# A nanobody against the helical face of a LysM domain-containing protein

A binding site that mixes aromatic and aliphatic side chains with charged ones poses a double problem: a binder must shield the nonpolar surface from water without leaving polar groups buried and unpaired. The target here, a LysM domain-containing protein from Dysgonomonadaceae, offered such a site, formed mostly by helices.

The target sequence, possibly a single domain, was: MEPVTPPVPHQEIKTVVLSEGKTLRLLALDLWGNREFWVYIYLANKDKIPNPNRVPSGTTLVLPEKSAYPINAADPHSVAKAKSLGDEVLRAF

The starting nanobody (VHH), of 113 residues, was: QVQLQESGGGLVQPGGSLRLSCAASGTSGPILYMGWYRQAPGKERELVASITTSGFTDYAESVEGRFTISRDNVKNTLYLQMNSLKPEDTAMYYCRDIFGSSWGQGTQVTVSS

All structures and binding effects below were computed and would need confirming by experiment. Residues were numbered sequentially along each chain, without an antibody numbering scheme. Every change was made in the binder, and each design was compared with its parent, the best design up to that point.

## The three CDR loops at the site

The first design carried F99I in CDR3, where the phenylalanine lay against target Y40, L43 and Y69. What this did to predicted binding was weaken it greatly. Isoleucine kept target L43 and Y69 but lost Y40, suggesting that a short, branched chain could not span the patch as a flat ring did.

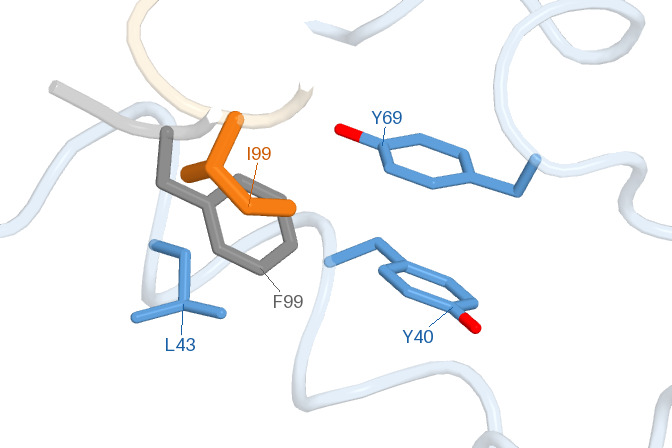
F99I is shown with target Y40, L43 and Y69, with the old side chain gray, the new one orange and target residues blue. Dashes in these pictures mark polar contacts in a single prediction; the text counts only contacts that most of the models share.

The next design combined D58N with F99W. In CDR2, D58 had made a hydrogen bond to target H77 and a salt bridge with K81, while binder F99 occupied the tyrosine patch. In the model, the pair seemed to hurt binding badly, and no reliable binding mode emerged. Either the lost charge or the bulkier indole could have been responsible.

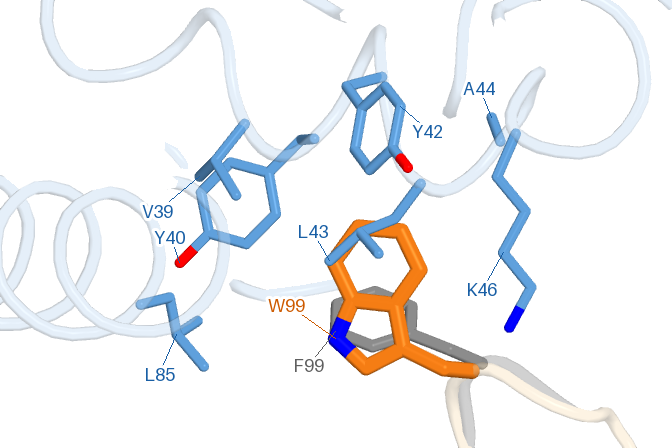
F99W, overlaid on the parent's pose, is shown among target Y40, L43, A44 and L85.

L32R replaced a CDR1 leucine that touched target L43 and E88. The computed verdict was strongly destabilizing for binding, and the nanobody's position became uncertain. Although arginine could in principle pair with target E88, its long, charged chain may have been a poor neighbour for L43.

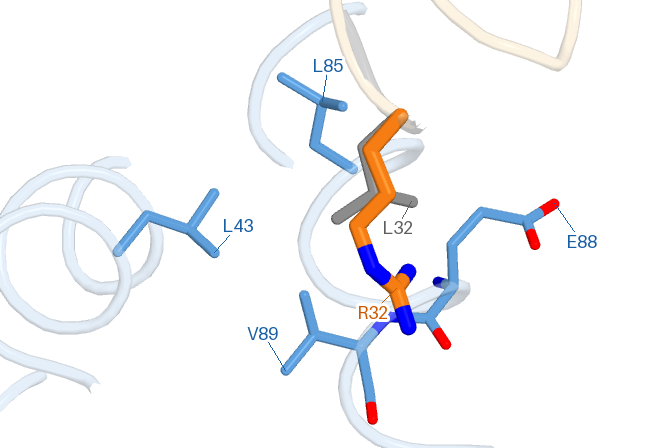
L32R, overlaid on the parent's pose, is shown with target L43, L85, E88 and V89.

Y33F and F56Y removed a hydroxyl from one ring and added one to another. Binder Y33 had rested on target Y69 and hydrogen-bonded to its backbone and to K81; binder F56 had covered target H77, A80, K81 and S84. Their effect on predicted binding was to weaken it sharply. With no dependable structure, the cost of lost hydrogen bonds could not be separated from that of a new polar group.

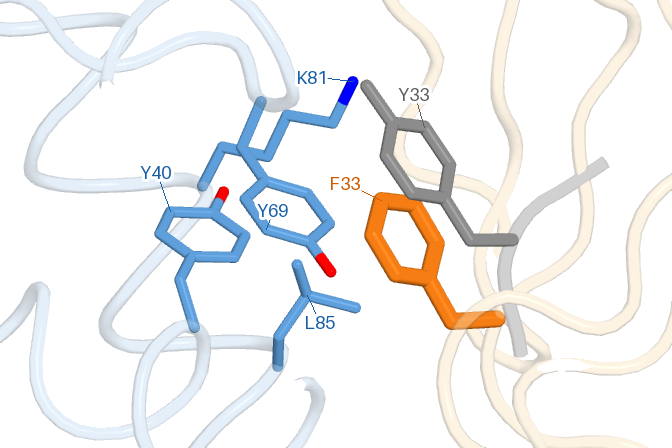
Y33F is shown with target Y40, Y69, K81 and L85.

D58T alone replaced the aspartate paired with target H77 and K81. It appeared to hurt modelled binding severely, leaving the complex poorly defined. Threonine cannot form a salt bridge, so the negative charge beside the target lysine probably mattered.

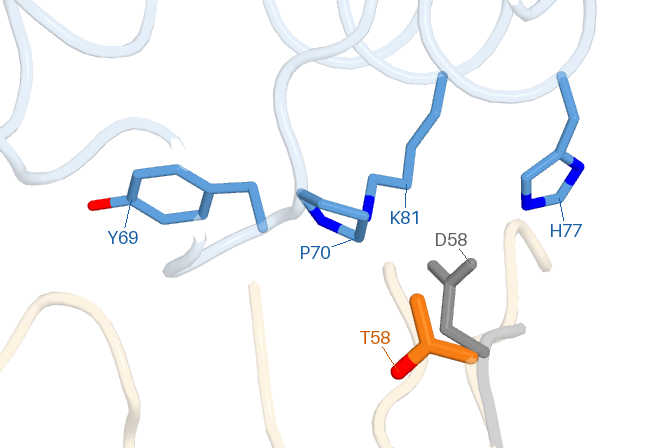
D58T, overlaid on the parent's pose, is shown with target Y69, P70, H77 and K81.

Y33H and F99W altered both binder rings that met target Y69. The prediction classed this design as strongly destabilizing for binding and gave no trustworthy contacts. Histidine has less reach than tyrosine and tryptophan needs more room than phenylalanine, but neither explanation was isolated.

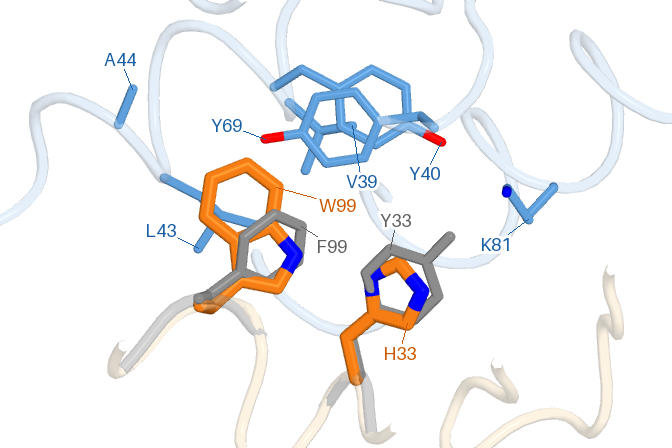
Y33H and F99W, overlaid on the parent's pose, are shown with target Y40, L43, Y69 and K81.

## Around CDR2 and the target's K81 helix

F56L put an aliphatic chain in place of the ring covering target H77, A80, K81 and S84. What it did to computed binding was weaken it greatly, and the binder could not be placed reliably. Since leucine is also hydrophobic, the breadth and flatness of the ring were probably important.

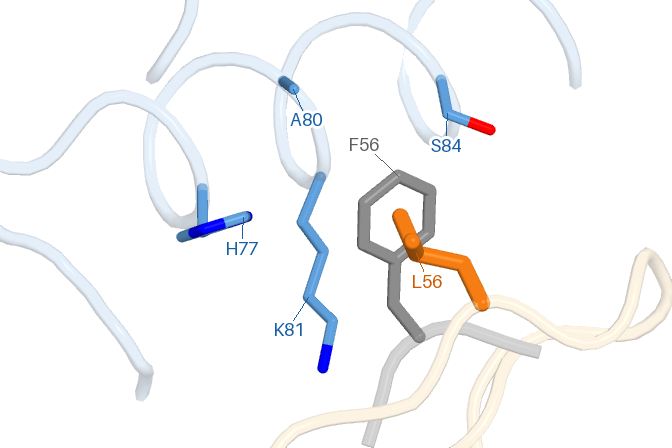
F56L is shown with target H77, A80, K81 and S84.

Y33F was then paired with T57L. The tyrosine had hydrogen-bonded to target Y69 and K81, and the threonine's backbone to target H77. The combination seemed very harmful to predicted binding and yielded no settled arrangement. Leucine retains the backbone groups but might have disturbed the loop; the missing tyrosine hydroxyl was another possible cause.

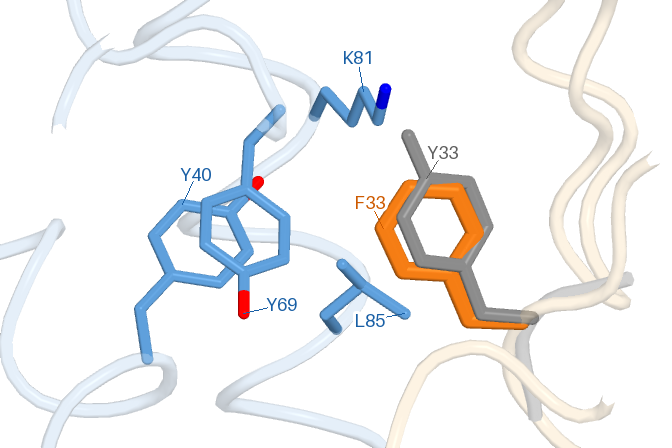
Y33F is shown beside target Y40, Y69, K81 and L85.

F56S exchanged the ring on the target's K81 helix for a small, polar side chain. The modelled verdict was highly destabilizing for binding, with the contacts unresolved. As with leucine, the likely difficulty was too little coverage of the helix.

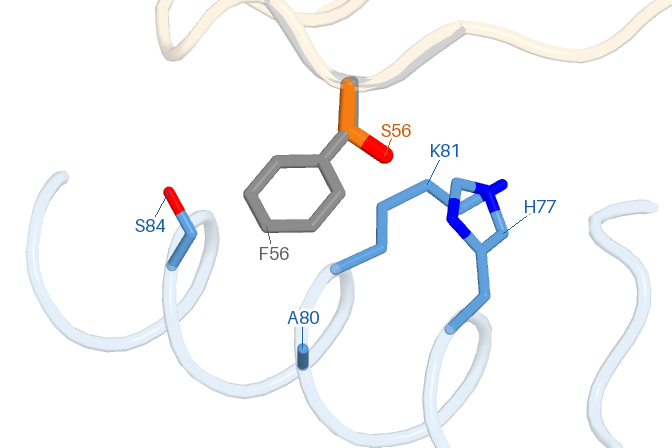
F56S, overlaid on the parent's pose, is shown with target H77, A80, K81 and S84.

S54L and F56N replaced a serine hydrogen-bonded to target S84 and the ring that lay against the same residue. Their predicted effect was a large weakening of binding, and no clear docking geometry remained. Loss of the ring fitted the results for F56L and F56S, although the bulk of binder L54 may have contributed.

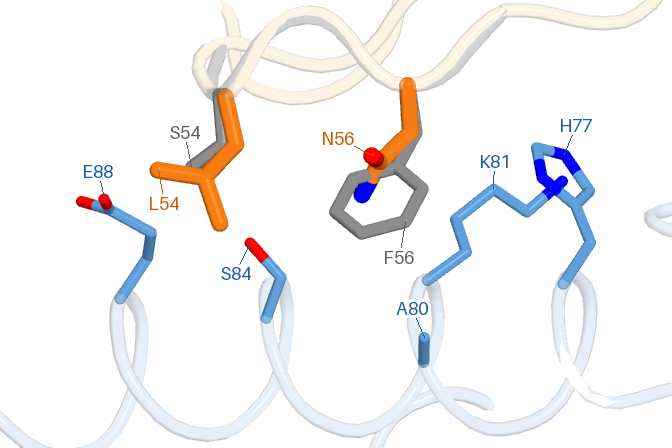
S54L and F56N, overlaid on the parent's pose, are shown with target H77, A80, K81, S84 and E88.

T52V and S54A each removed a hydroxyl from CDR2. The threonine had touched target K81 and L85, and the serine had hydrogen-bonded to target S84. In the model, the pair seemed to help binding, and this design became the parent. Binder V52 kept both contacts, A54 only grazed target S84, and binder Y33 gained contact with target L85. Valine resembles threonine in shape and plausibly suited the leucine and the lysine's hydrocarbon stem better, but neither change was tested alone.

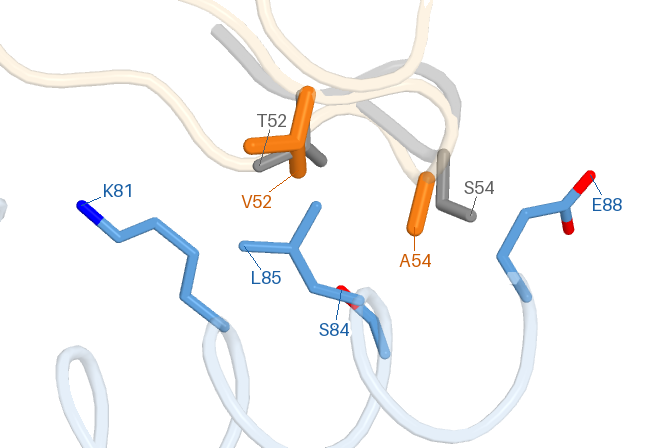
T52V and S54A are shown with target K81, S84, L85 and E88.

## CDR3, CDR1 and the target's tyrosines

S101P changed a CDR3 serine that had no persistent contact with the target. The computed verdict was stabilizing for binding, and the change was carried forward. Proline made no lasting contact either, so the contacts did not explain the gain. Its restricted backbone may have steadied the loop bearing binder F99.

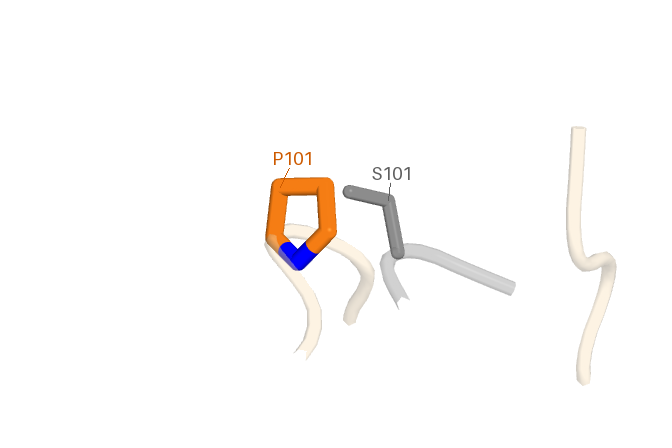
S101P is shown, with no target residue near enough to be drawn.

Y33A and F99N removed two rings. In the new parent, binder Y33 touched target Y40, Y69 and L85 and retained its hydrogen bonds, while binder F99 met target Y40, L43, A44 and Y69. What the changes did to predicted binding was weaken it drastically. No reliable complex was obtained, perhaps because so much nonpolar contact surface had gone.

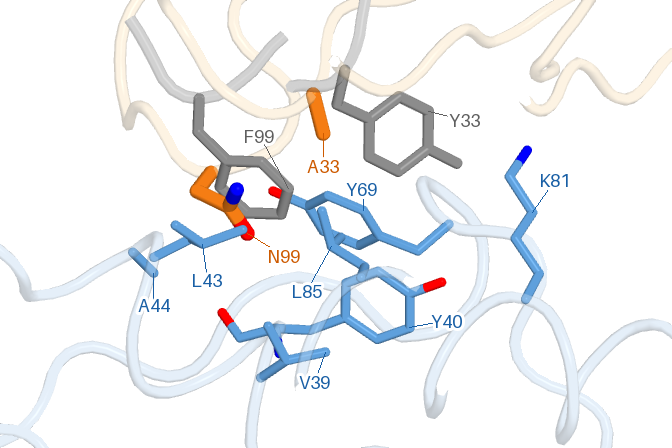
Y33A and F99N are shown with target Y40, L43, A44, Y69, K81 and L85.

Y33R and D58E altered both of the binder's polar partners for target K81. They appeared to hurt computed binding badly, and the orientation was left in doubt. Arginine may have repelled the lysine, while glutamate, though still acidic, may have held its charge too far out.

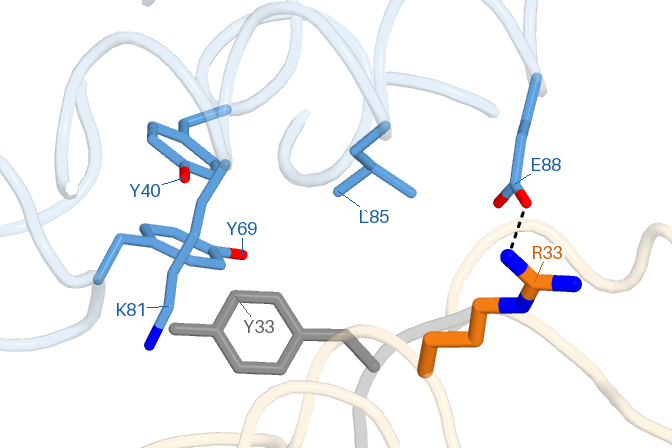
Y33R is shown with target Y40, Y69, K81, L85 and E88.

P30G replaced a CDR1 proline that brushed target E88, and F99L the ring against target Y40, L43, A44 and Y69. The design was predicted to be strongly destabilizing for binding, with no interpretable interface. Glycine could have loosened CDR1, and leucine, like isoleucine earlier, may have covered the patch incompletely.

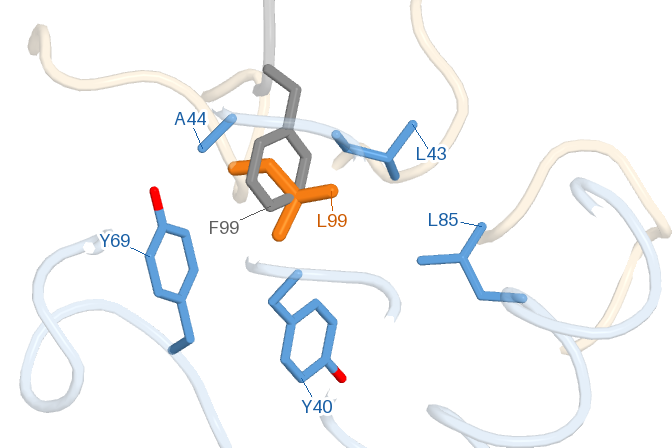
F99L is shown with target Y40, L43, A44, Y69 and L85.

P30L and T53I changed two residues that only skimmed target E88. Their effect on modelled binding was to weaken it. Binder L30 made no sustained contact, whereas I53 settled against target E88. A hydrocarbon chain may have screened that carboxylate from water without offering a hydrogen bond, though losing the proline could also have mattered.

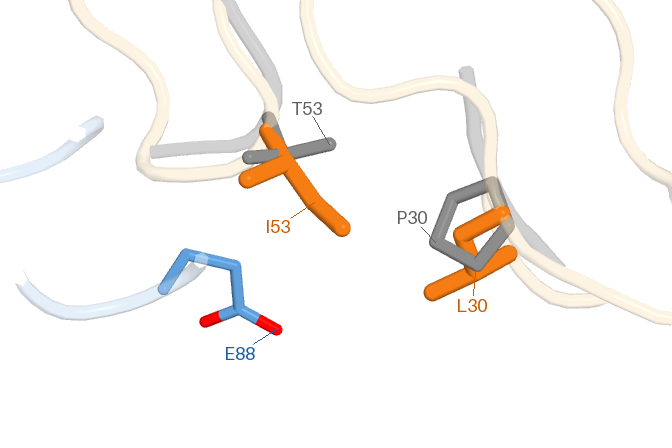
P30L and T53I are shown with target E88.

Y33G and F99A put the two smallest amino acids in place of aromatic ones. The tyrosine had lain against target Y40, Y69 and L85, with hydrogen bonds to K81 and the Y69 backbone, and the phenylalanine against target Y40, L43, A44 and Y69. The changes seemed to hurt predicted binding severely, and the model found no convincing placement. Such small residues probably left much of the target's nonpolar patch uncovered, although the share of each change was unknown.

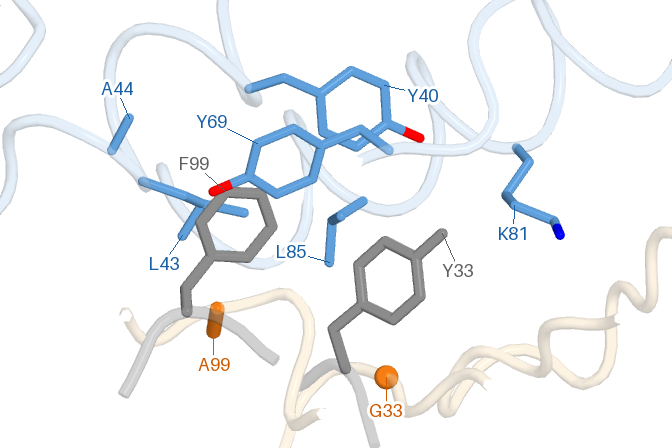
Y33G and F99A are shown with target Y40, L43, A44, Y69, K81 and L85.

G29K and Y33V both lay in CDR1. The glycine had no regular target partner, whereas the tyrosine touched target Y40, Y69 and L85 and hydrogen-bonded to K81 and the Y69 backbone. The computed verdict was stabilizing for binding, and the design became the parent. Binder K29 found no steady partner, and V33 kept target Y69 and L85 without the hydrogen bonds.

The nanobody also shifted and brought its framework into play: binder Y37 hydrogen-bonded to the backbone of target A68, and binder L47 met target Y69 and P70. A compact, nonpolar valine may have allowed this new seating, compensating for the lost bonds, but its contribution was not separated from that of G29K.

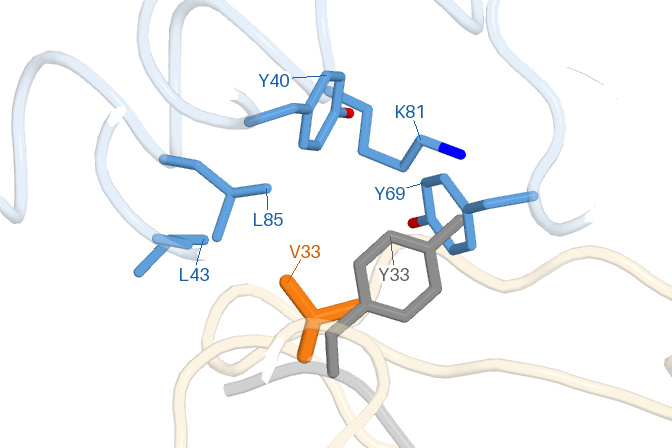
Y33V is shown with target Y40, L43, Y69, K81 and L85.

F56Q and F99V replaced two phenylalanines. Binder F56 still covered target H77, A80, K81 and S84, and binder F99 now reached target P64 as well as Y40, L43, A44 and Y69. What the pair did to predicted binding was weaken it greatly, and no contacts could be assigned with confidence. Polar, flexible glutamine and short valine probably could not reproduce the fit of the rings, in keeping with earlier changes at both positions.

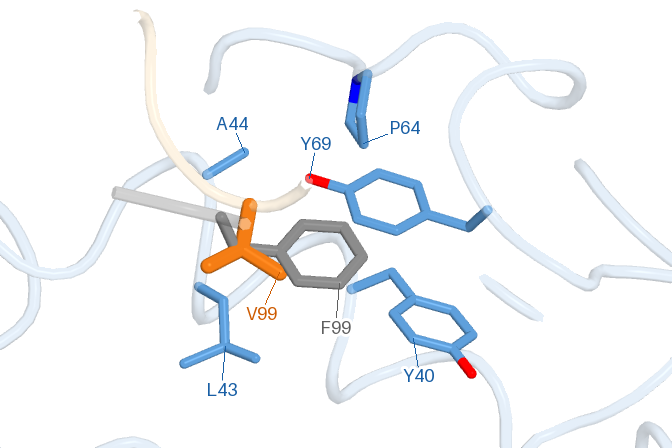
F99V is shown with target Y40, L43, A44, P64 and Y69.

## The interface as a whole

The best design overall carried G29K, Y33V, T52V, S54A and S101P. It was predicted to bind far better than the starting nanobody, and its interface was modelled with confidence.

Its sequence was: QVQLQESGGGLVQPGGSLRLSCAASGTSKPILVMGWYRQAPGKERELVASIVTAGFTDYAESVEGRFTISRDNVKNTLYLQMNSLKPEDTAMYYCRDIFGPSWGQGTQVTVSS

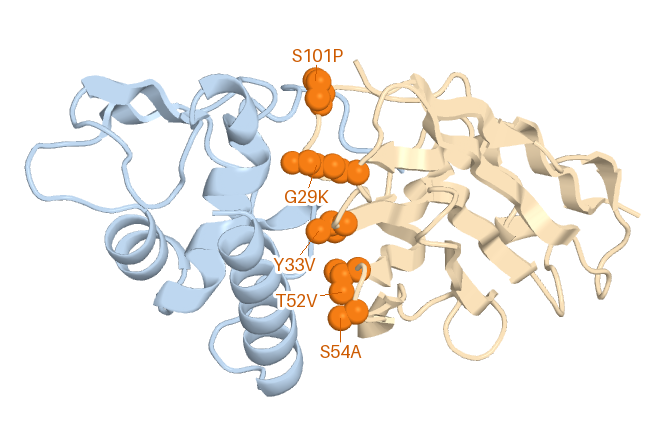
The whole final complex is shown with the target pale blue, the binder pale orange and the side chains that differ from the start as orange spheres.

The predictions favored a binder built around two phenylalanines and an aspartate. Binder F99 spanned target Y40, L43, A44, P64 and Y69, binder F56 covered target H77, A80, K81 and S84, and binder D58 offered a short acidic chain to target H77 and K81. Every design that altered one of these fared far worse, including at least one single change at each position. Around them, binder T53 hydrogen-bonded to target E88, the backbone of binder T57 to target H77, and framework Y37 to the backbone of target A68, while binder L47 and I98 rested on target Y69.

Beside target L85, the predictions favored compact nonpolar side chains, with valine at binder positions 33 and 52, although these arrived together with K29 and A54 respectively. They also favored proline at binder position 101, despite its lack of lasting contact. They argued against arginine in place of binder L32, against smaller side chains at 56 or 99, and against losing the charge at 58. On the weaker evidence of paired changes, they also disfavored enlarging either ring, lengthening the aspartate, replacing binder P30, and placing bulky hydrocarbon chains at binder positions 53 and 54, next to target E88 and S84.